The target is an ACB domain-containing protein from Leeuwenhoekiella: MTKEQLDKEFKAAYEKASATTQALPQDIQLLLYAYYKQGNHKSKIIPIETIKENDLRSAFKYNALIQIKGLSATEAKKEYIKLVAQHIP

The starting binder is a nanobody, numbered sequentially along its chain: QVQLVESGGGLVQAGGSLRLSCAASGFTIAFDNMRWYRQAPGKEREWVAAIDDITGKTYYADSVKGRFTISRDNAKNTVYLQMNSLKPEDTAVYYCNVAPDPFFLGRDDYWGQGTQVTVSA

Predicted complex (target, then binder):
Amino acid sequence: MTKEQLDKEFKAAYEKASATTQALPQDIQLLLYAYYKQGNHKSKIIPIETIKENDLRSAFKYNALIQIKGLSATEAKKEYIKLVAQHIP
Amino acid sequence: QVQLVESGGGLVQAGGSLRLSCAASGFTIAFDNMRWYRQAPGKEREWVAAIDDITGKTYYADSVKGRFTISRDNAKNTVYLQMNSLKPEDTAVYYCNVAPDPFFLGRDDYWGQGTQVTVSA
Repeated sequence: MTKEQLDKEFKAAYEKASATTQALPQDIQLLLYAYYKQGNHKSKIIPIETIKENDLRSAFKYNALIQIKGLSATEAKKEYIKLVAQHIP
Repeated sequence: QVQLVESGGGLVQAGGSLRLSCAASGFTIAFDNMRWYRQAPGKEREWVAAIDDITGKTYYADSVKGRFTISRDNAKNTVYLQMNSLKPEDTAVYYCNVAPDPFFLGRDDYWGQGTQVTVSA
């Protein structure tokens, strides 16, 4: 798969996920968030001290990003496309 | 509880500068998309600028591009709007906004109370 084809599929998957009204499990939503941000090359580690006390949403997002930080942008795009296809027919 | 409090508005002559601040509480701005909007009398609220949550990439409406700069200080949980080369048409109430998060735990958007910016000729 060429980079151009991957980027087209990644964008299409994002548009499909953005348009859906389907209720997705929270863990799937966190993975979609993390793969999308990792796939855009600009993700960087935010210090845990930045997360405000009692902000569970940010804490969950932080954990999801940390767990996949080893993926390249290319790998993250592929995982995003796969996950959207699996959960958003 | 989510709160957004804008400050830094005021009266300034055309060509001048102002810096707006938006102090956020109840959430972490580093993990949310933060935006500035404005509303002039008798007009619809319009988008001005945005800063992406993780990447920090910035976006601007064409009418302000090159004159306005959105930035943030994650340690202070505060978003800024530096406004340079101000024009009378920039006169408006400026609102800080955090975008909704419909994909993750279902958080709605929130708006600050706004701060008045008045640019005299």

All structures and effects on binding here are a model's computed estimates, not measured results.

The first variant changes binder phenylalanine 103 to tryptophan and arginine 107 to leucine, which is predicted to hurt binding. In the starting CDR3 loop, the Phe103 backbone hydrogen-bonds to target Gln29, and Arg107 lies against target Arg57 despite their like charges. The variant cannot be placed reliably, so its contacts offer no explanation. The starting sequence remains the working design.

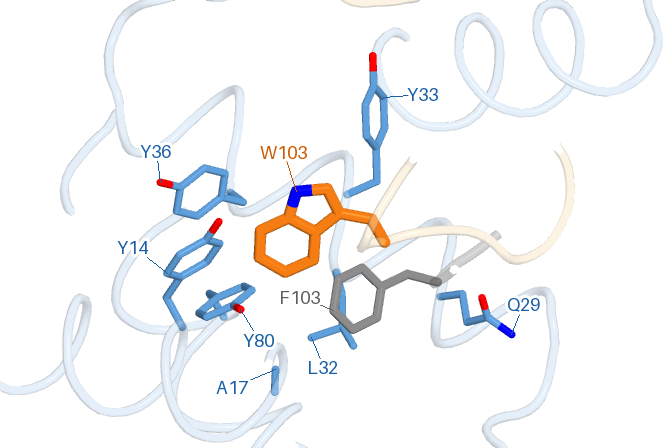
Phenylalanine 103 to tryptophan near target Gln29, Tyr33 and Tyr36, with the old side chain gray, the new one orange and target residues blue. Only one of the repeated predictions is pictured each time, with dashes for its possible hydrogen bonds; the text goes by what most predictions agree on, which may be fewer bonds.

For phenylalanine 31 to methionine in CDR1 with isoleucine 54 to valine in CDR2, the computed result is a gain over the working design. Met31 keeps the contacts with target Ile46, Ser58, Lys61 and Tyr62 but loses Ile51. The smaller Val54 stays on target Leu65 and trades Lys37 for Ser43, Lys44 and Ile46, while binder Asp32 gains a salt bridge to target Lys61. CDR2 may fit better, although neither replacement is tested alone. Both are carried forward.

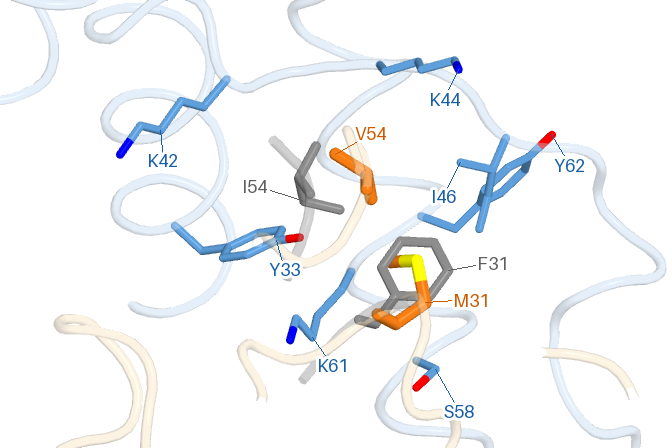
Phenylalanine 31 to methionine and isoleucine 54 to valine, among target Lys44, Ile46, Lys61 and Tyr62.

Changing phenylalanine 103 to leucine and arginine 107 to glutamate renders the binder far less potent in the prediction. Phe103 had rested on target Tyr33, and Arg107 on target Arg57. Glutamate might seem a natural partner for that arginine, but no dependable complex emerges to show such a pairing. The working design stands.

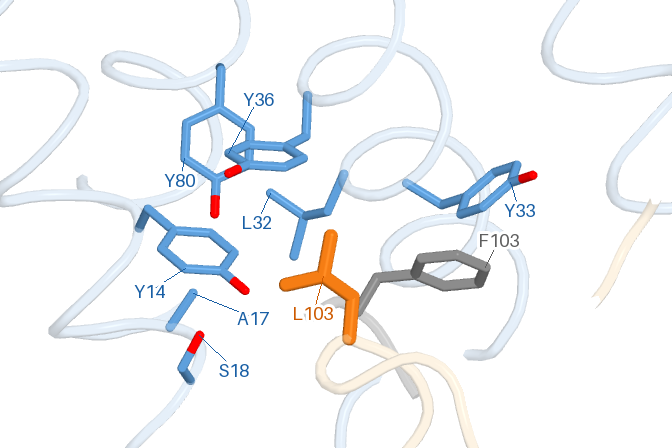
Phenylalanine 103 to leucine, beside target Leu32, Tyr33 and Tyr36.

With threonine 55 to aspartate in CDR2 and phenylalanine 103 to leucine, the binder's modelled hold tightens. Binder Asp55 keeps threonine's contact with target Lys42 and adds a salt bridge to Lys37, while Leu103 reaches target Leu32 as well as Tyr33. Binder Asp52 switches from target Lys37 to Lys42, and binder Asp53 and Tyr59 gain hydrogen bonds to these lysines, though the Asp32 bridge disappears. Extra negative charge plausibly suits this basic patch. Both replacements are kept, and the tolerance of Leu103 casts suspicion on Glu107 in the previous variant.

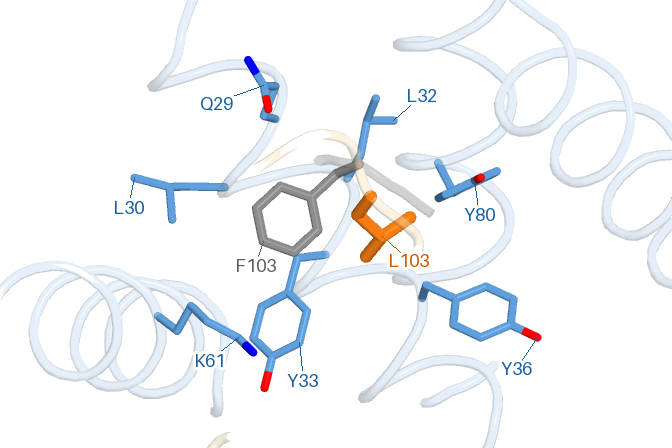
Phenylalanine 103 to leucine, with target Gln29, Leu32, Tyr33 and Lys61.

The variant with aspartate 101 to serine and leucine 105 to alanine, both in CDR3, is predicted to perform worse than the working design. Ser101 gives up the salt bridge to target Arg57. Ala105 retains a backbone hydrogen bond to target Gln29 but loses leucine's packing against Gln29, Leu30 and Lys61. New contacts from binder Asp32 and Leu103 apparently do not compensate, and the variant is dropped.

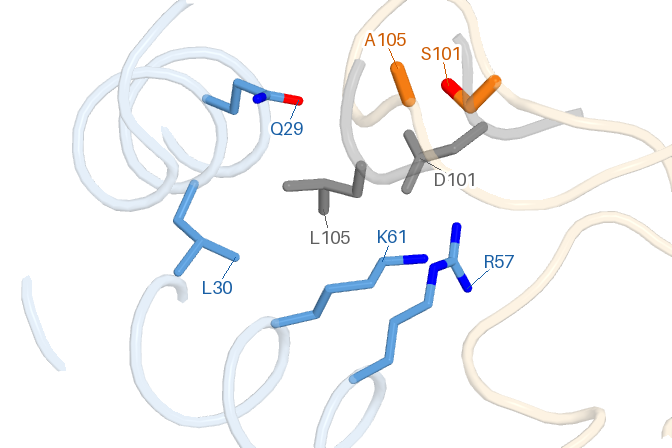
Aspartate 101 to serine and leucine 105 to alanine, near target Gln29, Leu30, Arg57 and Lys61.

On changing aspartate 53 to isoleucine and aspartate 101 to tryptophan, the interaction is expected to be strongly disfavoured. Asp53 in CDR2 had hydrogen-bonded to target Tyr33 and paired with Lys37 and Lys61, while Asp101 paired with target Arg57. The variant has no trustworthy bound structure, but hydrophobic side chains would presumably deprive these positive charges of partners.

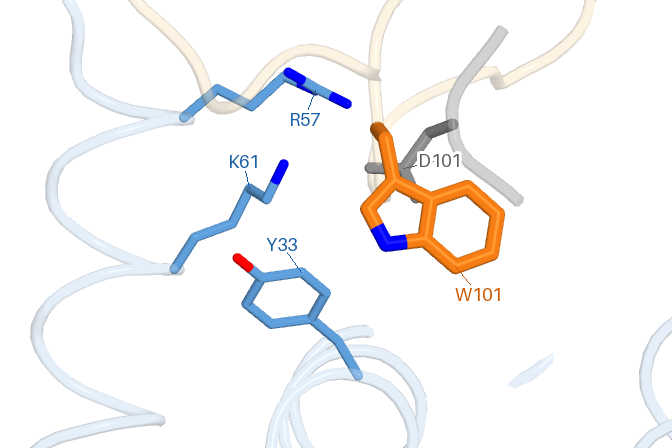
Aspartate 101 to tryptophan, overlaid on the earlier design's pose beside target Tyr33, Arg57 and Lys61.

Binding is next evaluated for phenylalanine 104 to glutamine and arginine 107 to tryptophan, which greatly hurt it in the model. The Phe104 ring had lain against target Thr20, Leu24 and Gln29, with Arg107 against target Arg57. Polar glutamine may be a poor substitute for that ring, but the variant's placement is uncertain and the two effects cannot be separated.

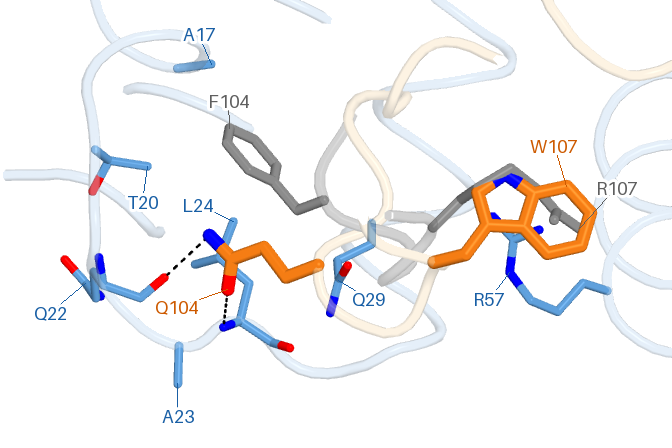
Phenylalanine 104 to glutamine and arginine 107 to tryptophan, with target Thr20, Leu24, Gln29 and Arg57.

For aspartate 53 to glutamate with leucine 105 to tyrosine, the predicted result is a large loss relative to the working design. Glutamate preserves the charge facing target Lys37 and Lys61 but is one carbon longer. Tyrosine puts a bulky ring where leucine met target Gln29, Leu30 and Lys61. Either could be too large, though no reliable structure shows which.

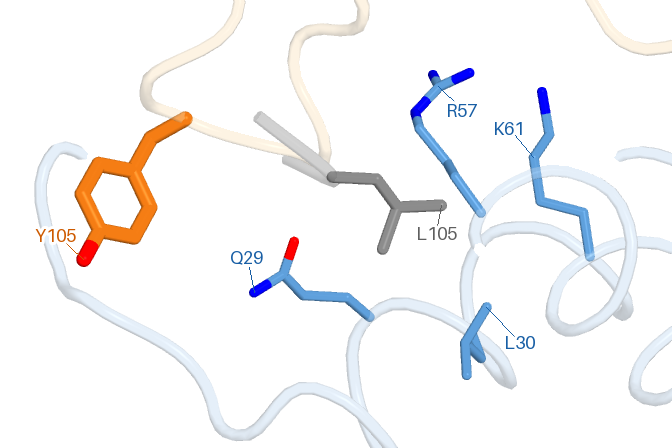
Leucine 105 to tyrosine, overlaid on the earlier design's pose near target Gln29, Leu30 and Lys61.

Changing methionine 31 to phenylalanine and leucine 105 to glycine makes the binder more potent in the prediction. The restored ring adds target Ile46 to methionine's current partners, Ile51, Ser58, Lys61 and Tyr62. Gly105 makes no lasting contact, but binder Phe104 now meets target Leu30, the Leu103 backbone bonds to target Arg57, and Asp52 regains target Lys37. The ring may fill its site better, and glycine may let CDR3 settle differently. Both replacements enter the working design.

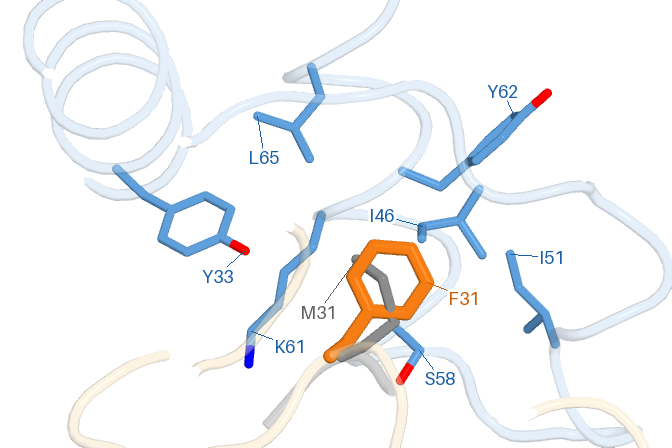
Methionine 31 to phenylalanine, among target Ile46, Ile51, Ser58, Lys61 and Tyr62.

With threonine 28 to serine and phenylalanine 104 to serine, the computed hold loosens sharply. Thr28 in CDR1 had touched target Thr50 and hydrogen-bonded to target Asp55 and the Lys52 backbone. Phe104 had covered target Gln26, Leu30, Arg57 and Phe60. Serine preserves threonine's hydroxyl but nothing of the ring, so position 104 is the likelier cause, although the model finds no convincing arrangement to confirm it.

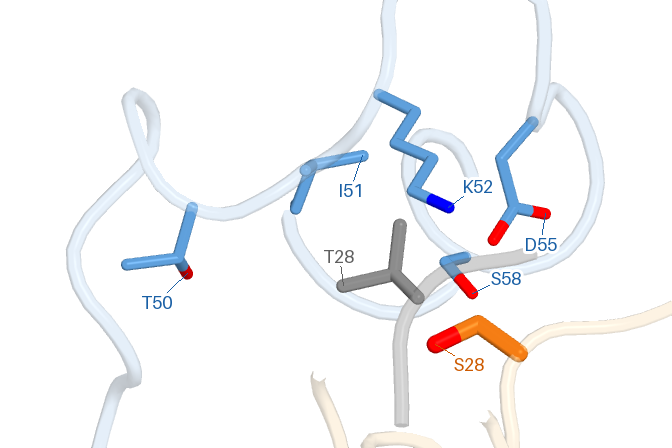
Threonine 28 to serine, beside target Thr50, Lys52 and Asp55.

The variant with phenylalanine 31 to methionine and valine 54 to glycine is predicted to perform far worse than the working design. Met31 keeps all the ring's partners. Gly54, however, only grazes target Lys44 and Ile46, whereas valine nestled among Lys37, Ser43, Lys44 and Leu65. Binder Asp52 loses its bridge to target Lys37, and Asp53 its hydrogen bonds to target Tyr33 and Lys37. This suggests that valine helps position its acidic neighbours.

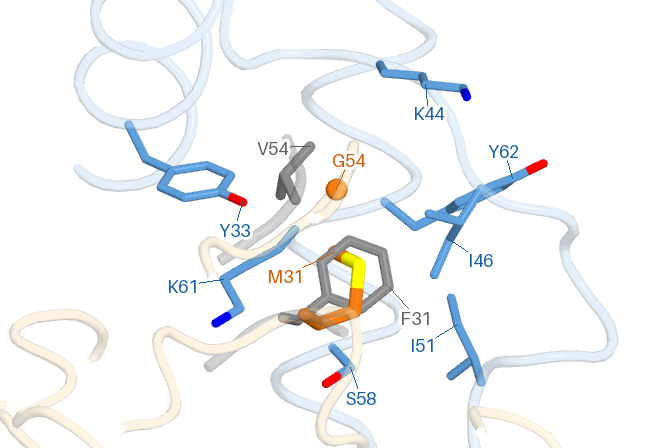
Phenylalanine 31 to methionine and valine 54 to glycine, with target Tyr33, Lys44, Ile46 and Tyr62.

With aspartate 53 to tyrosine and leucine 103 to glutamine, the interaction is expected to be heavily disfavoured. Tyrosine cannot reproduce aspartate's salt bridge to target Lys37, and glutamine puts a polar group where leucine lay against target Gln29 and Lys61. Either loss could matter, but the new contacts cannot be modelled with confidence.

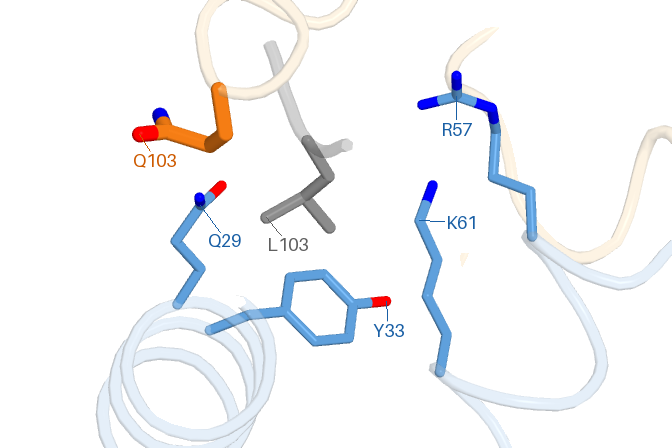
Leucine 103 to glutamine, overlaid on the earlier design's pose near target Gln29, Arg57 and Lys61.

Returning binder aspartate 55 to threonine and leucine 103 to phenylalanine greatly hurts predicted binding. Thr55 touches target His41 instead of pairing with Lys37, and binder Asp52, Asp53 and Val54 also shed contacts. Phe103 adds packing against target Tyr33 but lacks the backbone bond to Arg57. The result supports the earlier gain from this pair without separating their contributions.

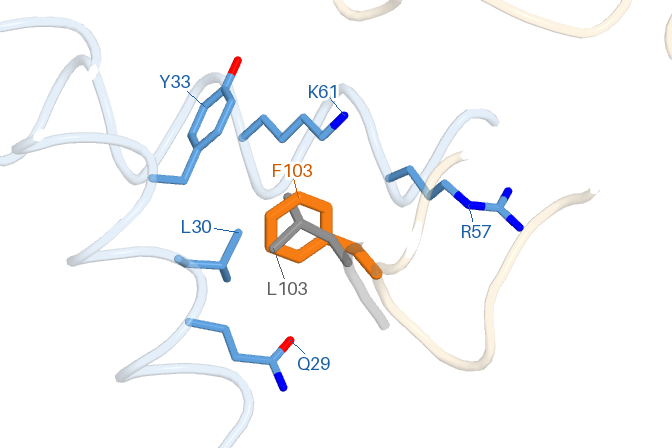
Leucine 103 to phenylalanine, beside target Gln29, Tyr33, Arg57 and Lys61.

For binder phenylalanine 27 to valine and aspartate 55 to proline, the computed result is a large loss. Position 27 in CDR1 only brushes target Lys52 and Asp55 with either side chain. Pro55 still touches target Lys42 but cannot form the salt bridge to Lys37, which also loses contact with binder Asp52 and Val54. Disruption of CDR2 seems the likelier cause, although Phe27 could matter within the binder's own fold.

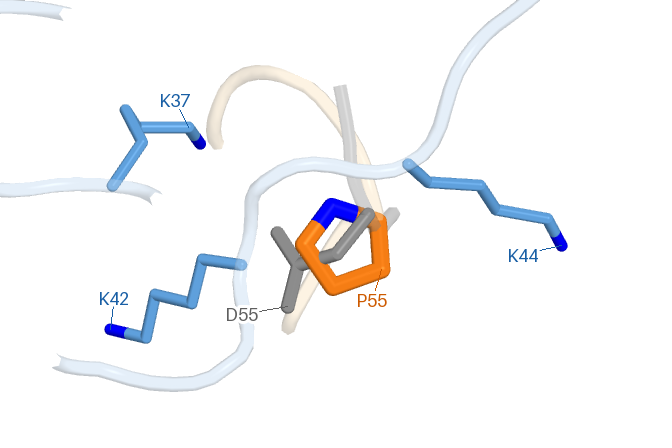
Aspartate 55 to proline, among target Lys37, Lys42 and Lys44.

Changing binder aspartate 55 to threonine and glycine 106 to asparagine renders it far less potent in the model. Position 106 in CDR3 stays at the fringe of target Arg57. Thr55 loses the salt bridge to target Lys37, and binder Asp52, Asp53 and Val54 again lose contacts, with target Lys42, Lys37 and Ser43 respectively. The recurring pattern suggests that Asp55 supports the whole loop, although an effect of Asn106 cannot be excluded.

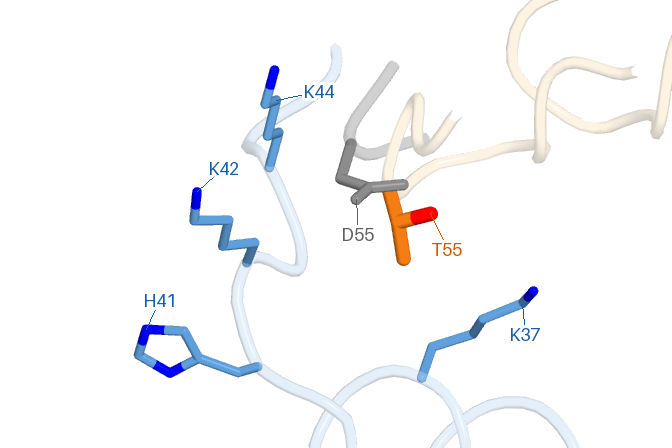
Aspartate 55 to threonine, near target Lys37, His41, Lys42 and Lys44.

On changing aspartate 53 to asparagine and aspartate 101 to asparagine, the interaction is predicted to be strongly disfavoured. Asp53 had paired with target Lys37, and Asp101 with target Arg57 and Lys61. No reliable complex is obtained. Because asparagine is close to aspartate in size but neutral, charge probably matters at one or both positions.

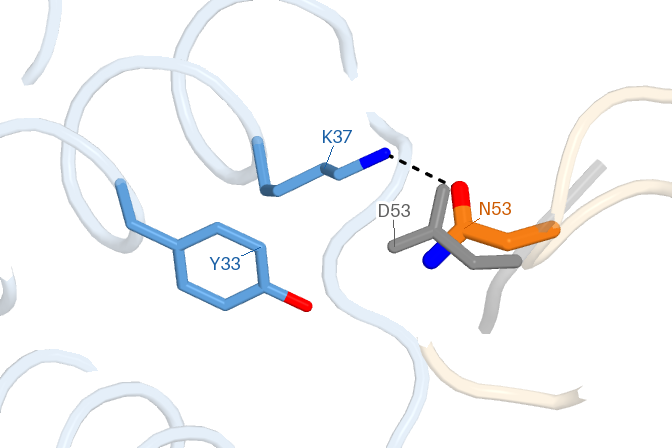
Aspartate 53 to asparagine, beside target Tyr33 and Lys37.

The best design overall carries isoleucine 54 to valine, threonine 55 to aspartate, phenylalanine 103 to leucine and leucine 105 to glycine. It is predicted to bind far better than the start, with moderate confidence in the modelled interface.

Its sequence is: QVQLVESGGGLVQAGGSLRLSCAASGFTIAFDNMRWYRQAPGKEREWVAAIDDVDGKTYYADSVKGRFTISRDNAKNTVYLQMNSLKPEDTAVYYCNVAPDPLFGGRDDYWGQGTQVTVSA

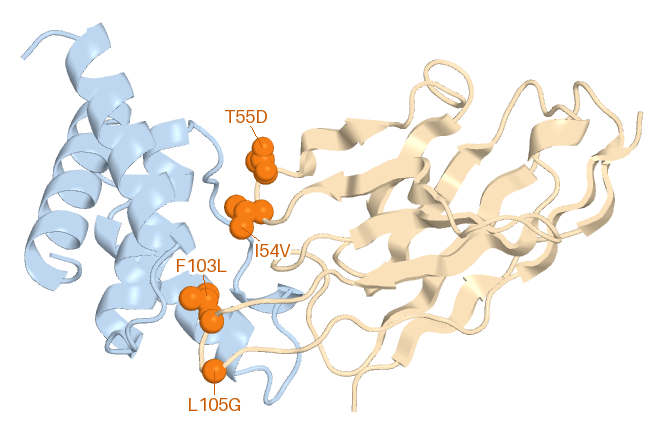
The final complex, with the target pale blue, the binder pale orange and side chains that differ from the start as orange spheres.

The predictions favour a binder that meets this target's lysines and arginine with short acidic side chains. Binder Asp52, Asp53 and Asp55 gather around target Lys37 and Lys42, while Asp101 pairs with target Arg57 and Lys61. Around these charges, the models prefer an aromatic Phe31 against target Ile46, Ile51 and Tyr62, a compact Val54 against target Leu65, and Phe104 against target Leu30 and Phe60. Binder Thr28 supplies hydrogen bonds, and nonpolar Leu103 and flexible Gly105 flank the Phe104 ring.

The predictions argue against neutralising or enlarging the binder's aspartates at 53 and 101, removing the charge at 55, stripping the side chain from 54, or making 103 or 104 polar. Every variant replacing Arg107 also fares worse, despite its apparent repulsion from target Arg57. Since all replacements come in pairs, these preferences for individual positions remain inferences.